# Fitting an antibody to a bacterial peroxiredoxin

How does an antibody hold a surface where greasy and charged side chains lie side by side? This site on a bacterial thioredoxin-dependent peroxiredoxin mixes isoleucines and leucines with lysines, arginines and exposed backbone. A binder has to cover the hydrocarbon without leaving polar groups stranded.

The target sequence is: MNSETIRGIIIGKPAPAFTLQDNSGNFFNFLESIKVSPAILVFYLGDFTPVCTKQLCDYRDHIEQFHNLGMQLFGISKNDRASHKKFAEEHRFPFPLLTDPNNKVAKQYGCSSLFMLGNISRAVFIVNTKGIILYRYIEPTIITRRTSNDLVKVVHQLRENKLI

The starting antibody Fv is: VH: QVQLQQPGTELVKPGASVKLSCKASGYTFTDNNIHWVKQRPGQGLEWIGHIYPGQEYTNYNEKFKRMATLTVDKSSSTAYMQLSSLTSEDSAVYYCARTSEDGFRYLDYWGQGTSVTVSS VL: EIQMTQTTSSLSASLGDRVTISCRASQDIVKELNWYQQKPDGTVKLLIYYASNLASGVPSRFSGSGSGTDYSLTISNLEQEDIATYFCQQSDFILITFGGGTKLEIK

Predicted complex (target, then binder):
């Protein structure tokens, strides 16, 4: 039916730790990288797909807004490093794309159900420098996405309340 | 059988401090956020703040930030709220409640509340 | 902060009545809305979570609905034990907030 039971990791709790390889070949330790600035984690379905491309291009086009708000951003999908490298080069993404084999990290973040057959829902999390999840959103359909405007509004609300 | 046990009453002089306790049982204390809520007589519920006992991560309602301090003692599975510089406006019932664990975010178990009376 | 408004502060009804209590959020809270019952003795318990899910042990005469900014709690076939104050609460933002409460009395 729909994915209404997919809720993600509850906010106010620690974000699961992970180390993944980025599109440049570096190993990326998530909890170490967020110690100096909070992060937006973008779990997306796959490289070169229409909705995911539109989503990440939107974030690229507004990346200065995120940086001016002190946010870093990471894209995460099951695609291998070669795919991520090509995808990022072709669209000039100014943020890392992380390889999540078999959607292991996405499942730890609660972005999947048994009815997904190993696939995930598109999701966004915001994590502070202490590793705590401050925001989650799991898309209810494969055609919906959080826009840069949606996320900027959330980040402003978090900053106004001194949560980041 | 999850329980959050709070003492029934506290009597405090103006200008003093009080440390309210919330003893948790029936679950793994470090897994769930504990929230604190104020209710003056005849008034609504007012959120004070929360603590995640595992990492002792706290956030406060700005209104209470200068007077409330949330702590835990993991070894006794007890959450504490210290209220300082009390005035008569702080006479209220203070509840603790825990956040659910099932992926939905709600306060599934509440303490019975501690009635704090500030009088000279 | 996300403001939660319950415009009806008190409400009287007869046994057996259907009662609806409204709650409005200052922004879209995407069904992250819970309802609590506070009995006259001060005891608080969860009734409804995520706008429409009935909490364990809560009678089926309680139901919740709504989306976006507008939510409601319905009590069908009102019973004496339903004398209480009912609070909505948003959990969309990490800093939670409560509505002002609606006190329900039996005529």
């Amino acid at each position: 039916m729909n994915s209404e039971t997919i809720r993600g990791i509850i906010i106010g709790k620690p974000a699961p730790a992970f180390t993944l390889q980025d599109n440049s070949g570096n190993f990326f330790n998530f909890l170490e990288s967020i110690k100096v600035s909070p992060a937006i984690l973008v779990f997306y379905l796959g490289d070169f797909t229409p909705v995911c491309t539109k989503q990440l291009c939107d974030y690229r086009d507004h990346i200065e807004q995120f940086h001016n708000l002190g946010m870093q951003l990471f894209g995460i999908s099951k695609n291998d490093r070669a795919s991520h490298k090509k995808f990022a080069e072709e669209h000039r993404f100014p943020f890392p794309l992380l390889t999540d084999p078999n959607n292991k990290v996405a499942k730890q973040y609660g972005c999947s159900s048994l009815f997904m057959l190993g696939n995930i829902s598109r999701a966004v999390f915001i994590v502070n420098t202490k590793g705590i999840i401050l925001y989650r959103y799991i898309e209810p359909t494969i055609i919906t996405r959080r826009t840069s405007n949606d996320l900027v509004k959330v980040v402003h609300q978090l900053r106004e309340n001194k949560l980041i | 059988q999850v329980q959050l046990q709070q003492p029934g009453t506290e009597l405090v002089k103006p200008g003093a401090s009080v440390k309210l306790s919330c003893k948790a049982s029936g679950y793994t204390f470090t897994d769930n956020n504990i929230h604190w809520v104020k209710q003056r007589p005849g008034q609504g519920l007012e959120w004070i703040g929360h603590i995640y006992p595992g990492q002792e991560y706290t956030n406060y309602n700005e209104k209470f930030k200068r007077m409330a301090t949330l702590t835990v003692d993991k070894s006794s599975s007890t959450a504490y709220m210290q209220l300082s510089s009390l005035t008569s406006e702080d006479s209220a019932v203070y509840y603790c409640a825990r956040t659910s664990e099932d992926g939905f975010r709600y306060l599934d178990y509440w303490g019975q509340g501690t009635s704090v009376t500030v009088s000279s | 902060e996300i403001q939660m408004t319950q415009t009806t502060s008190s409400l009287s009804a007869s046994l057996g009545d259907r009662v609806t209590i409204s709650c409005r959020a200052s922004q879209d809270i995407v069904k992250e809305l819970n309802w609590y019952q506070q009995k006259p003795d001060g005891t608080v318990k969860l009734l409804i979570y995520y706008a429409s899910n009935l909490a364990s042990g809560v009678p089926s005469r309680f139901s919740g609905s709504g989306s976006g900014t507008d939510y409601s709690l319905t009590i069908s076939n009102l019973e004496q034990e339903d004398i209480a104050t009912y609070f909505c609460q948003q959990s969309d933002f990490i800093l939670i907030t409560f509505g002002g409460g609606t006190k329900l009395e039996i005529k």

Every structure and verdict here comes from computer prediction, with no laboratory measurement behind it. Antibody residues carry HC (heavy chain) or LC (light chain), while unprefixed residues belong to the target. Numbering runs sequentially along each chain. Each step is compared with the current lead, the best design so far.

## HC CDR3 and the loops around it

What happens with HC D102N and HC R105Y? The aspartate has no lasting contact, while the arginine lies against I10 and I11.

The pair is predicted to be helpful and becomes the current lead. HC N102 also lacks a steady partner, and HC Y105 covers the same isoleucines. HC F104 picks up T5, while LC E32 loses its salt bridge to R136. An uncharged ring plausibly suits this greasy patch better than arginine, though the two mutations cannot be separated.

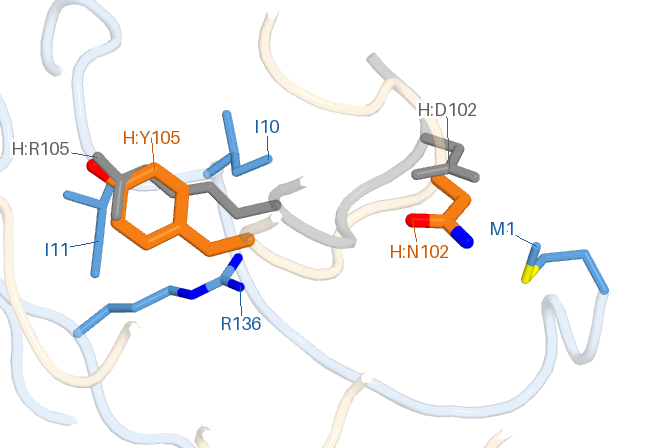
HC R105Y and HC D102N near I10, I11 and R136, with old side chains gray, new ones orange and target residues blue. These views use one predicted model apiece and draw its polar contacts as dashes; the description keeps to bonds found in a majority of the models.

How do HC N33L and LC F93W fare? The asparagine hydrogen-bonds to the backbone of G12, and the phenylalanine rests on Q157 and L158.

This step is predicted to be very harmful. No reliable binding arrangement emerges, so any explanation is a guess: leucine cannot make that hydrogen bond, and tryptophan may crowd the helix.

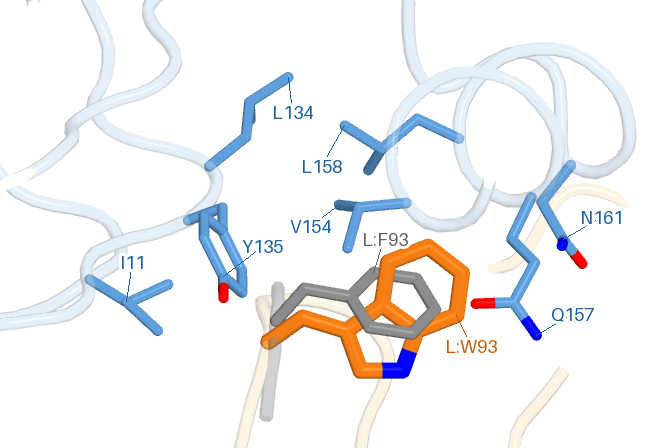
LC F93W with Y135, V154, Q157 and L158.

What about HC Y105N with LC I94R? The tyrosine covers I10 and I11, and the isoleucine nestles among I11, L134 and L163.

The prediction is again one of severe harm, and the complex cannot be placed with confidence. Both mutations put polar groups against hydrocarbon, which probably undermines the cluster around I11.

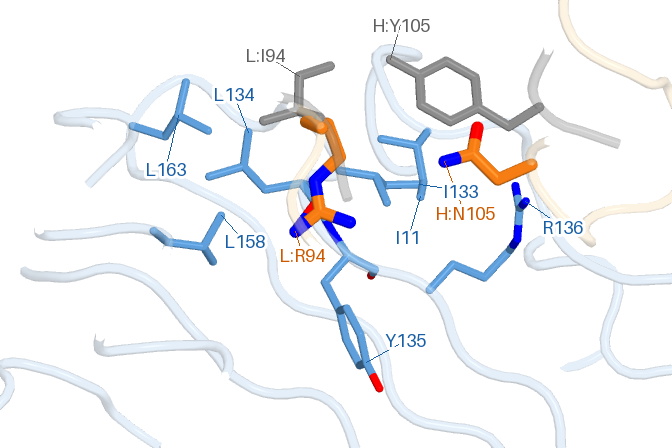
LC I94R and HC Y105N near I11, L134 and L163.

Suppose we make HC Y105L, at that same isoleucine patch, along with LC E32R, where the glutamate forms a salt bridge with R7?

These mutations are predicted to be strongly harmful, leaving no dependable structure to inspect. Charge reversal beside R7 is a natural suspect, but leucine may also be a poor substitute for the ring.

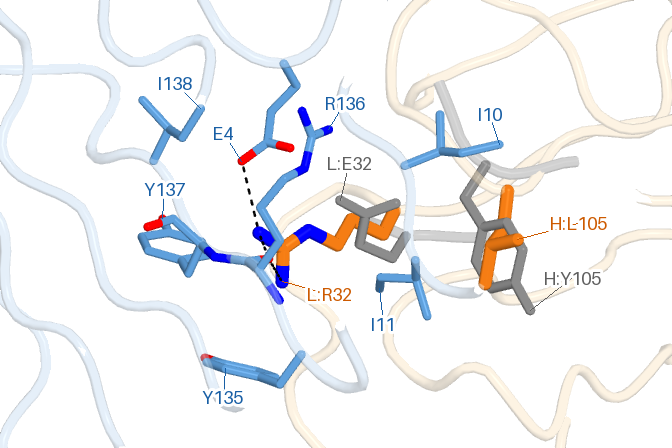
LC E32R and HC Y105L near I10, I11 and R136.

What do HC F104Y and LC D92V bring? The phenylalanine leans on T5 and R7, while the aspartate only grazes I11.

Together they are predicted to be helpful, and both enter the current lead. HC Y104 keeps the ring's contacts and adds a hydrogen bond to T5, and LC V92 settles against Y135. HC N33 now also presses on G12, although LC L95 leaves L163. The hydroxyl, the replacement of a charge by hydrocarbon, or both could explain the gain.

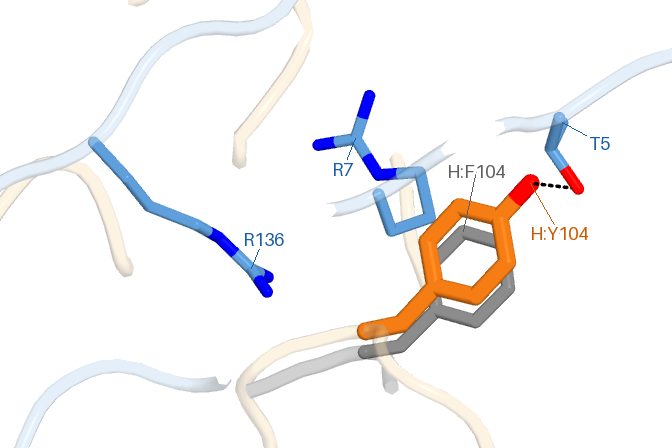
HC F104Y with T5, R7 and R136.

## LC CDR3 and the CDR1 loops

Where do HC T99Q and LC F93I take us? The threonine just brushes I10, whereas the phenylalanine now spans Y135, Q157 and L158.

The step is predicted to be harmful. HC Q99 hydrogen-bonds to the backbone of I11, and HC N61 and HC E62 reach N161, but LC I93 misses Q157. The new polar contacts may not repay the loss of the broad ring.

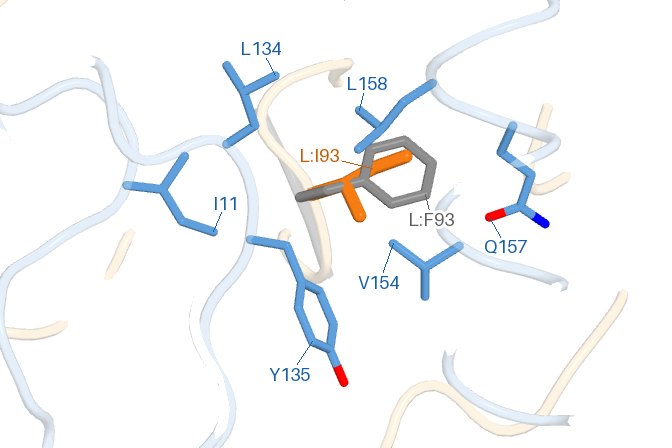
LC F93I with Y135, Q157 and L158.

And if HC N33L is paired with LC V30G? The asparagine both touches G12 and bonds to its backbone, and the valine sits against Y137.

This pairing is predicted to be harmful too. HC L33 still touches G12, without the hydrogen bond, and LC F93 loses Y135. Those losses seem to outweigh the gains, which include hydrogen bonds to Y137 from LC D28 and the LC G30 backbone.

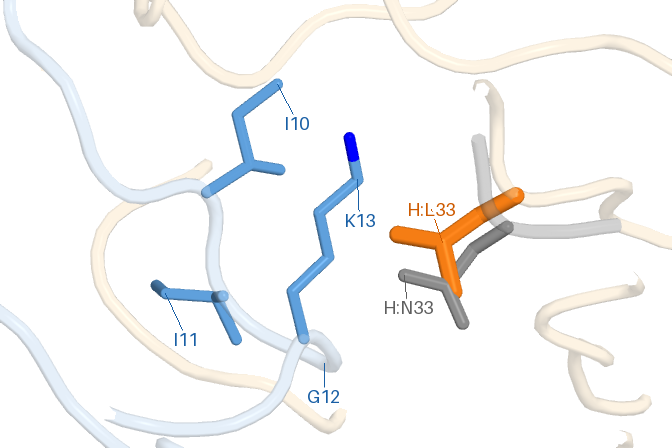
HC N33L with I10, I11, G12 and K13.

## HC CDR2 and the rim of the site

What follows from HC Y57R and HC Y105T? The first tyrosine rests on I132, the second on I10 and I11.

A heavily harmful effect is predicted. HC R57 keeps I132 and bonds to the backbone of K130, while HC T105 abandons the isoleucines for a hydrogen bond to R136. Uncovering that patch is a likely cost, since every step so far that removes HC Y105 fares badly, though always with a second mutation present.

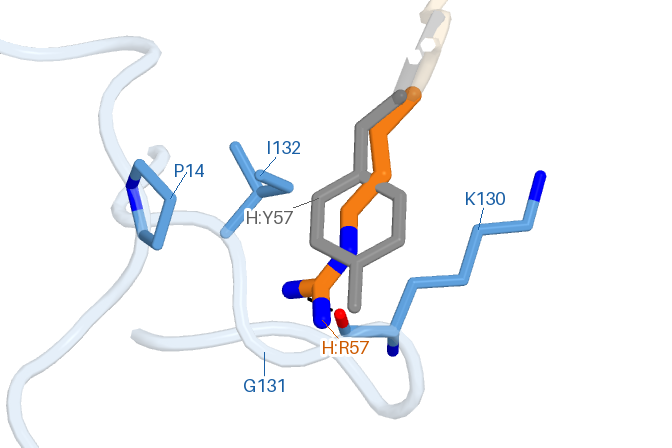
HC Y57R with P14, K130 and I132.

How does the interface respond to LC V30G with LC F93L? The valine touches Y137, and the ring touches Y135, Q157 and L158.

The combination is predicted to be harmful. LC G30 has no stable contact, and LC L93 retains only L158, although LC I2 reaches Q157. As with isoleucine, a smaller side chain apparently cannot cover what phenylalanine does.

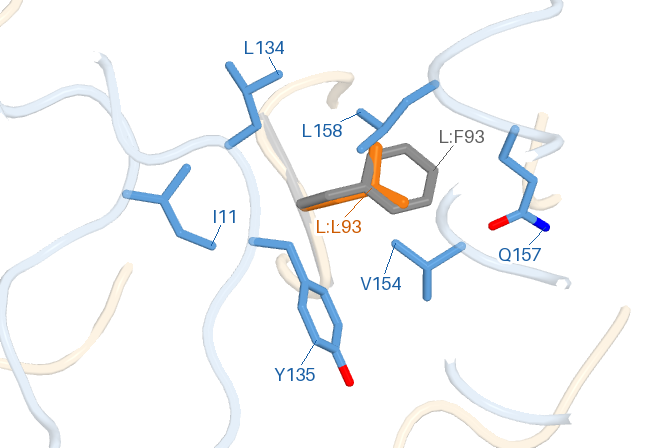
LC F93L with Y135, Q157 and L158.

What if we try HC Y57H and LC V30M, replacing the residues that meet I132 and Y137, respectively?

Here too the mutations are predicted to be harmful. Both new residues keep the old partners, and HC Q55 adds contact with P14, so the contacts do not explain the decline.

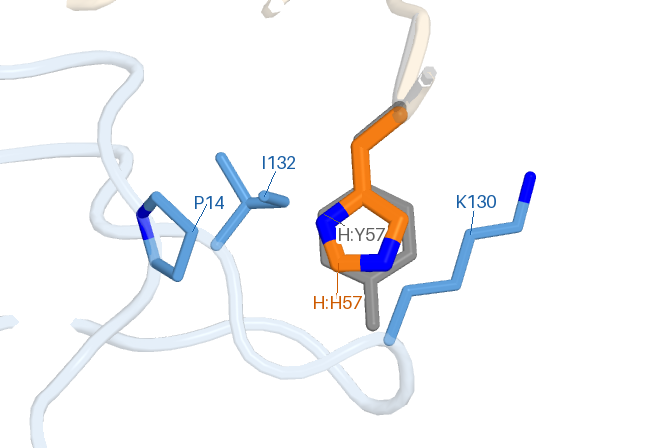
HC Y57H with P14, K130 and I132.

How about HC Y57I and LC V30G, at the same positions facing I132 and Y137?

This pair is predicted to be helpful, and the current lead takes both. HC I57 fits against K130 and I132, while LC G30 has no regular partner. Nearby, the HC T58 backbone bonds to K130, HC N59 bonds to N128, and HC Q55 meets P14. A compact, branched side chain may let HC CDR2 settle closer. However, the glycine is never tested alone, and its two earlier appearances accompany declines, so its share is unknown.

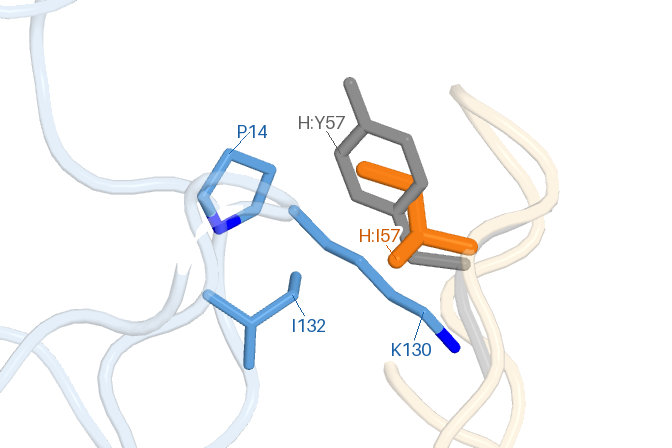
HC Y57I with P14, K130 and I132.

## The HC loops and the target's N-terminal stretch

What comes of HC G103V and HC Y104R? The glycine's backbone hydrogen-bonds to R136, and the tyrosine bonds to T5 while lying on R7.

The result is predicted to be very harmful, and the antibody shifts on the target. HC V103 keeps the backbone bond and touches G110, but HC R104 merely skims R136 and I138, and HC N33 trades G12 for the I11 backbone. Arginine may be unwelcome near R7 and R136, and valine may strain a loop that previously had glycine's freedom.

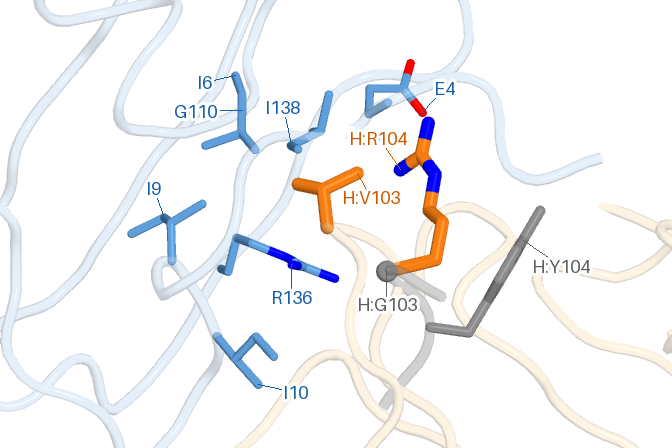
HC G103V and HC Y104R near I10, G110, R136 and I138.

What should we expect from HC I57L with HC S100Y? The isoleucine meets K130 and I132, and the serine hardly reaches I10.

The step is predicted to be harmful. HC L57 keeps I132 but exchanges K130 for P14. HC Y100 scarcely touches I10 despite its size, and HC E101 replaces HC T99 against that residue. Leucine's different branching may matter, or the added ring may disturb its loop.

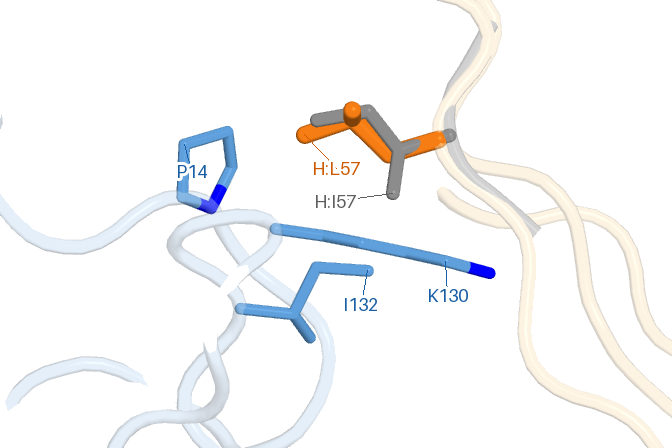
HC I57L with P14, K130 and I132.

What do HC N33W and HC Y104N do? The asparagine holds G12 by packing and a hydrogen bond, and the tyrosine engages T5 and R7.

They are predicted to be severely harmful, again with the antibody displaced. HC W33 preserves both interactions with G12, but HC N104 only brushes I6, I10 and R136. HC CDR2 loses contacts with G12, P14 and K130, even as LC E32 regains R136. The missing ring at HC 104 is a plausible cause, as is tryptophan's bulk.

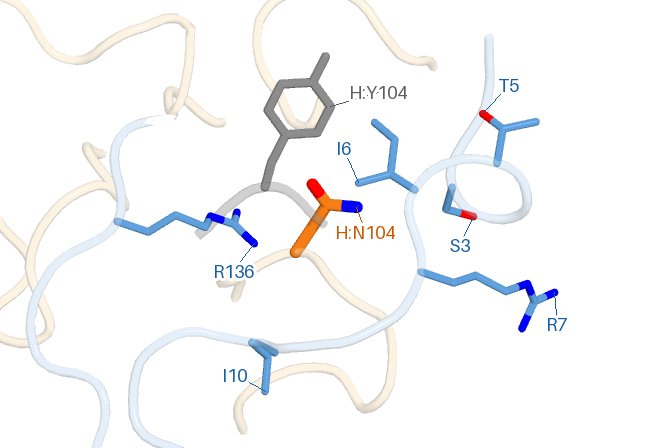
HC Y104N with T5, I6, R7, I10 and R136.

## What the site asks for

The best design carries HC Y57I, HC D102N, HC F104Y, HC R105Y, LC V30G and LC D92V. Its interface is modelled with confidence, and it is predicted to be far better than the start.

Its sequence is: VH: QVQLQQPGTELVKPGASVKLSCKASGYTFTDNNIHWVKQRPGQGLEWIGHIYPGQEITNYNEKFKRMATLTVDKSSSTAYMQLSSLTSEDSAVYYCARTSENGYYYLDYWGQGTSVTVSS VL: EIQMTQTTSSLSASLGDRVTISCRASQDIGKELNWYQQKPDGTVKLLIYYASNLASGVPSRFSGSGSGTDYSLTISNLEQEDIATYFCQQSVFILITFGGGTKLEIK

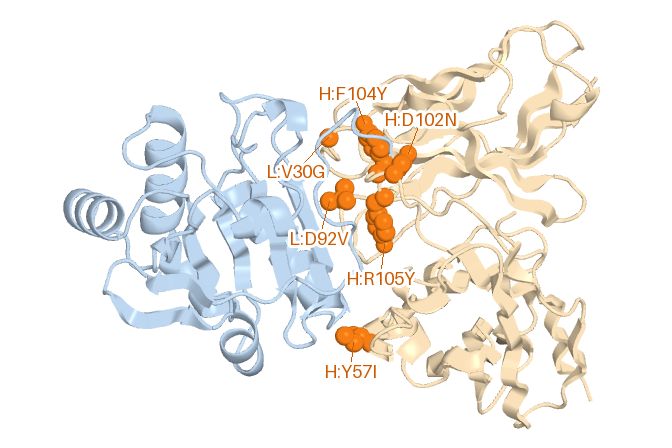
The whole final complex, with the target pale blue, the antibody pale orange and side chains that differ from the start as orange spheres.

Because mutations come in pairs, lessons about single positions remain inferences. The predictions favor tyrosine at HC 105 over I10 and I11, tyrosine at HC 104 against T5 and R7, and phenylalanine at LC 93 between Y135 and the Q157–L158 stretch of helix. They favor branched hydrocarbon at LC 94 among I11, L134 and L163, at LC 92 against Y135, and at HC 57 beside K130 and I132, where isoleucine appears preferable to leucine.

Around these contacts, the favored design keeps well-placed polar partners: HC N33 for the G12 backbone, the HC G103 backbone for R136, and LC E32 for R7. The predictions argue against placing arginine near R7 and R136 or in the greasy cluster, against giving up those aromatic rings, and against tryptophan at HC 33 or LC 93. Extra hydrogen bonds do not appear to make up for uncovering the hydrophobic patches.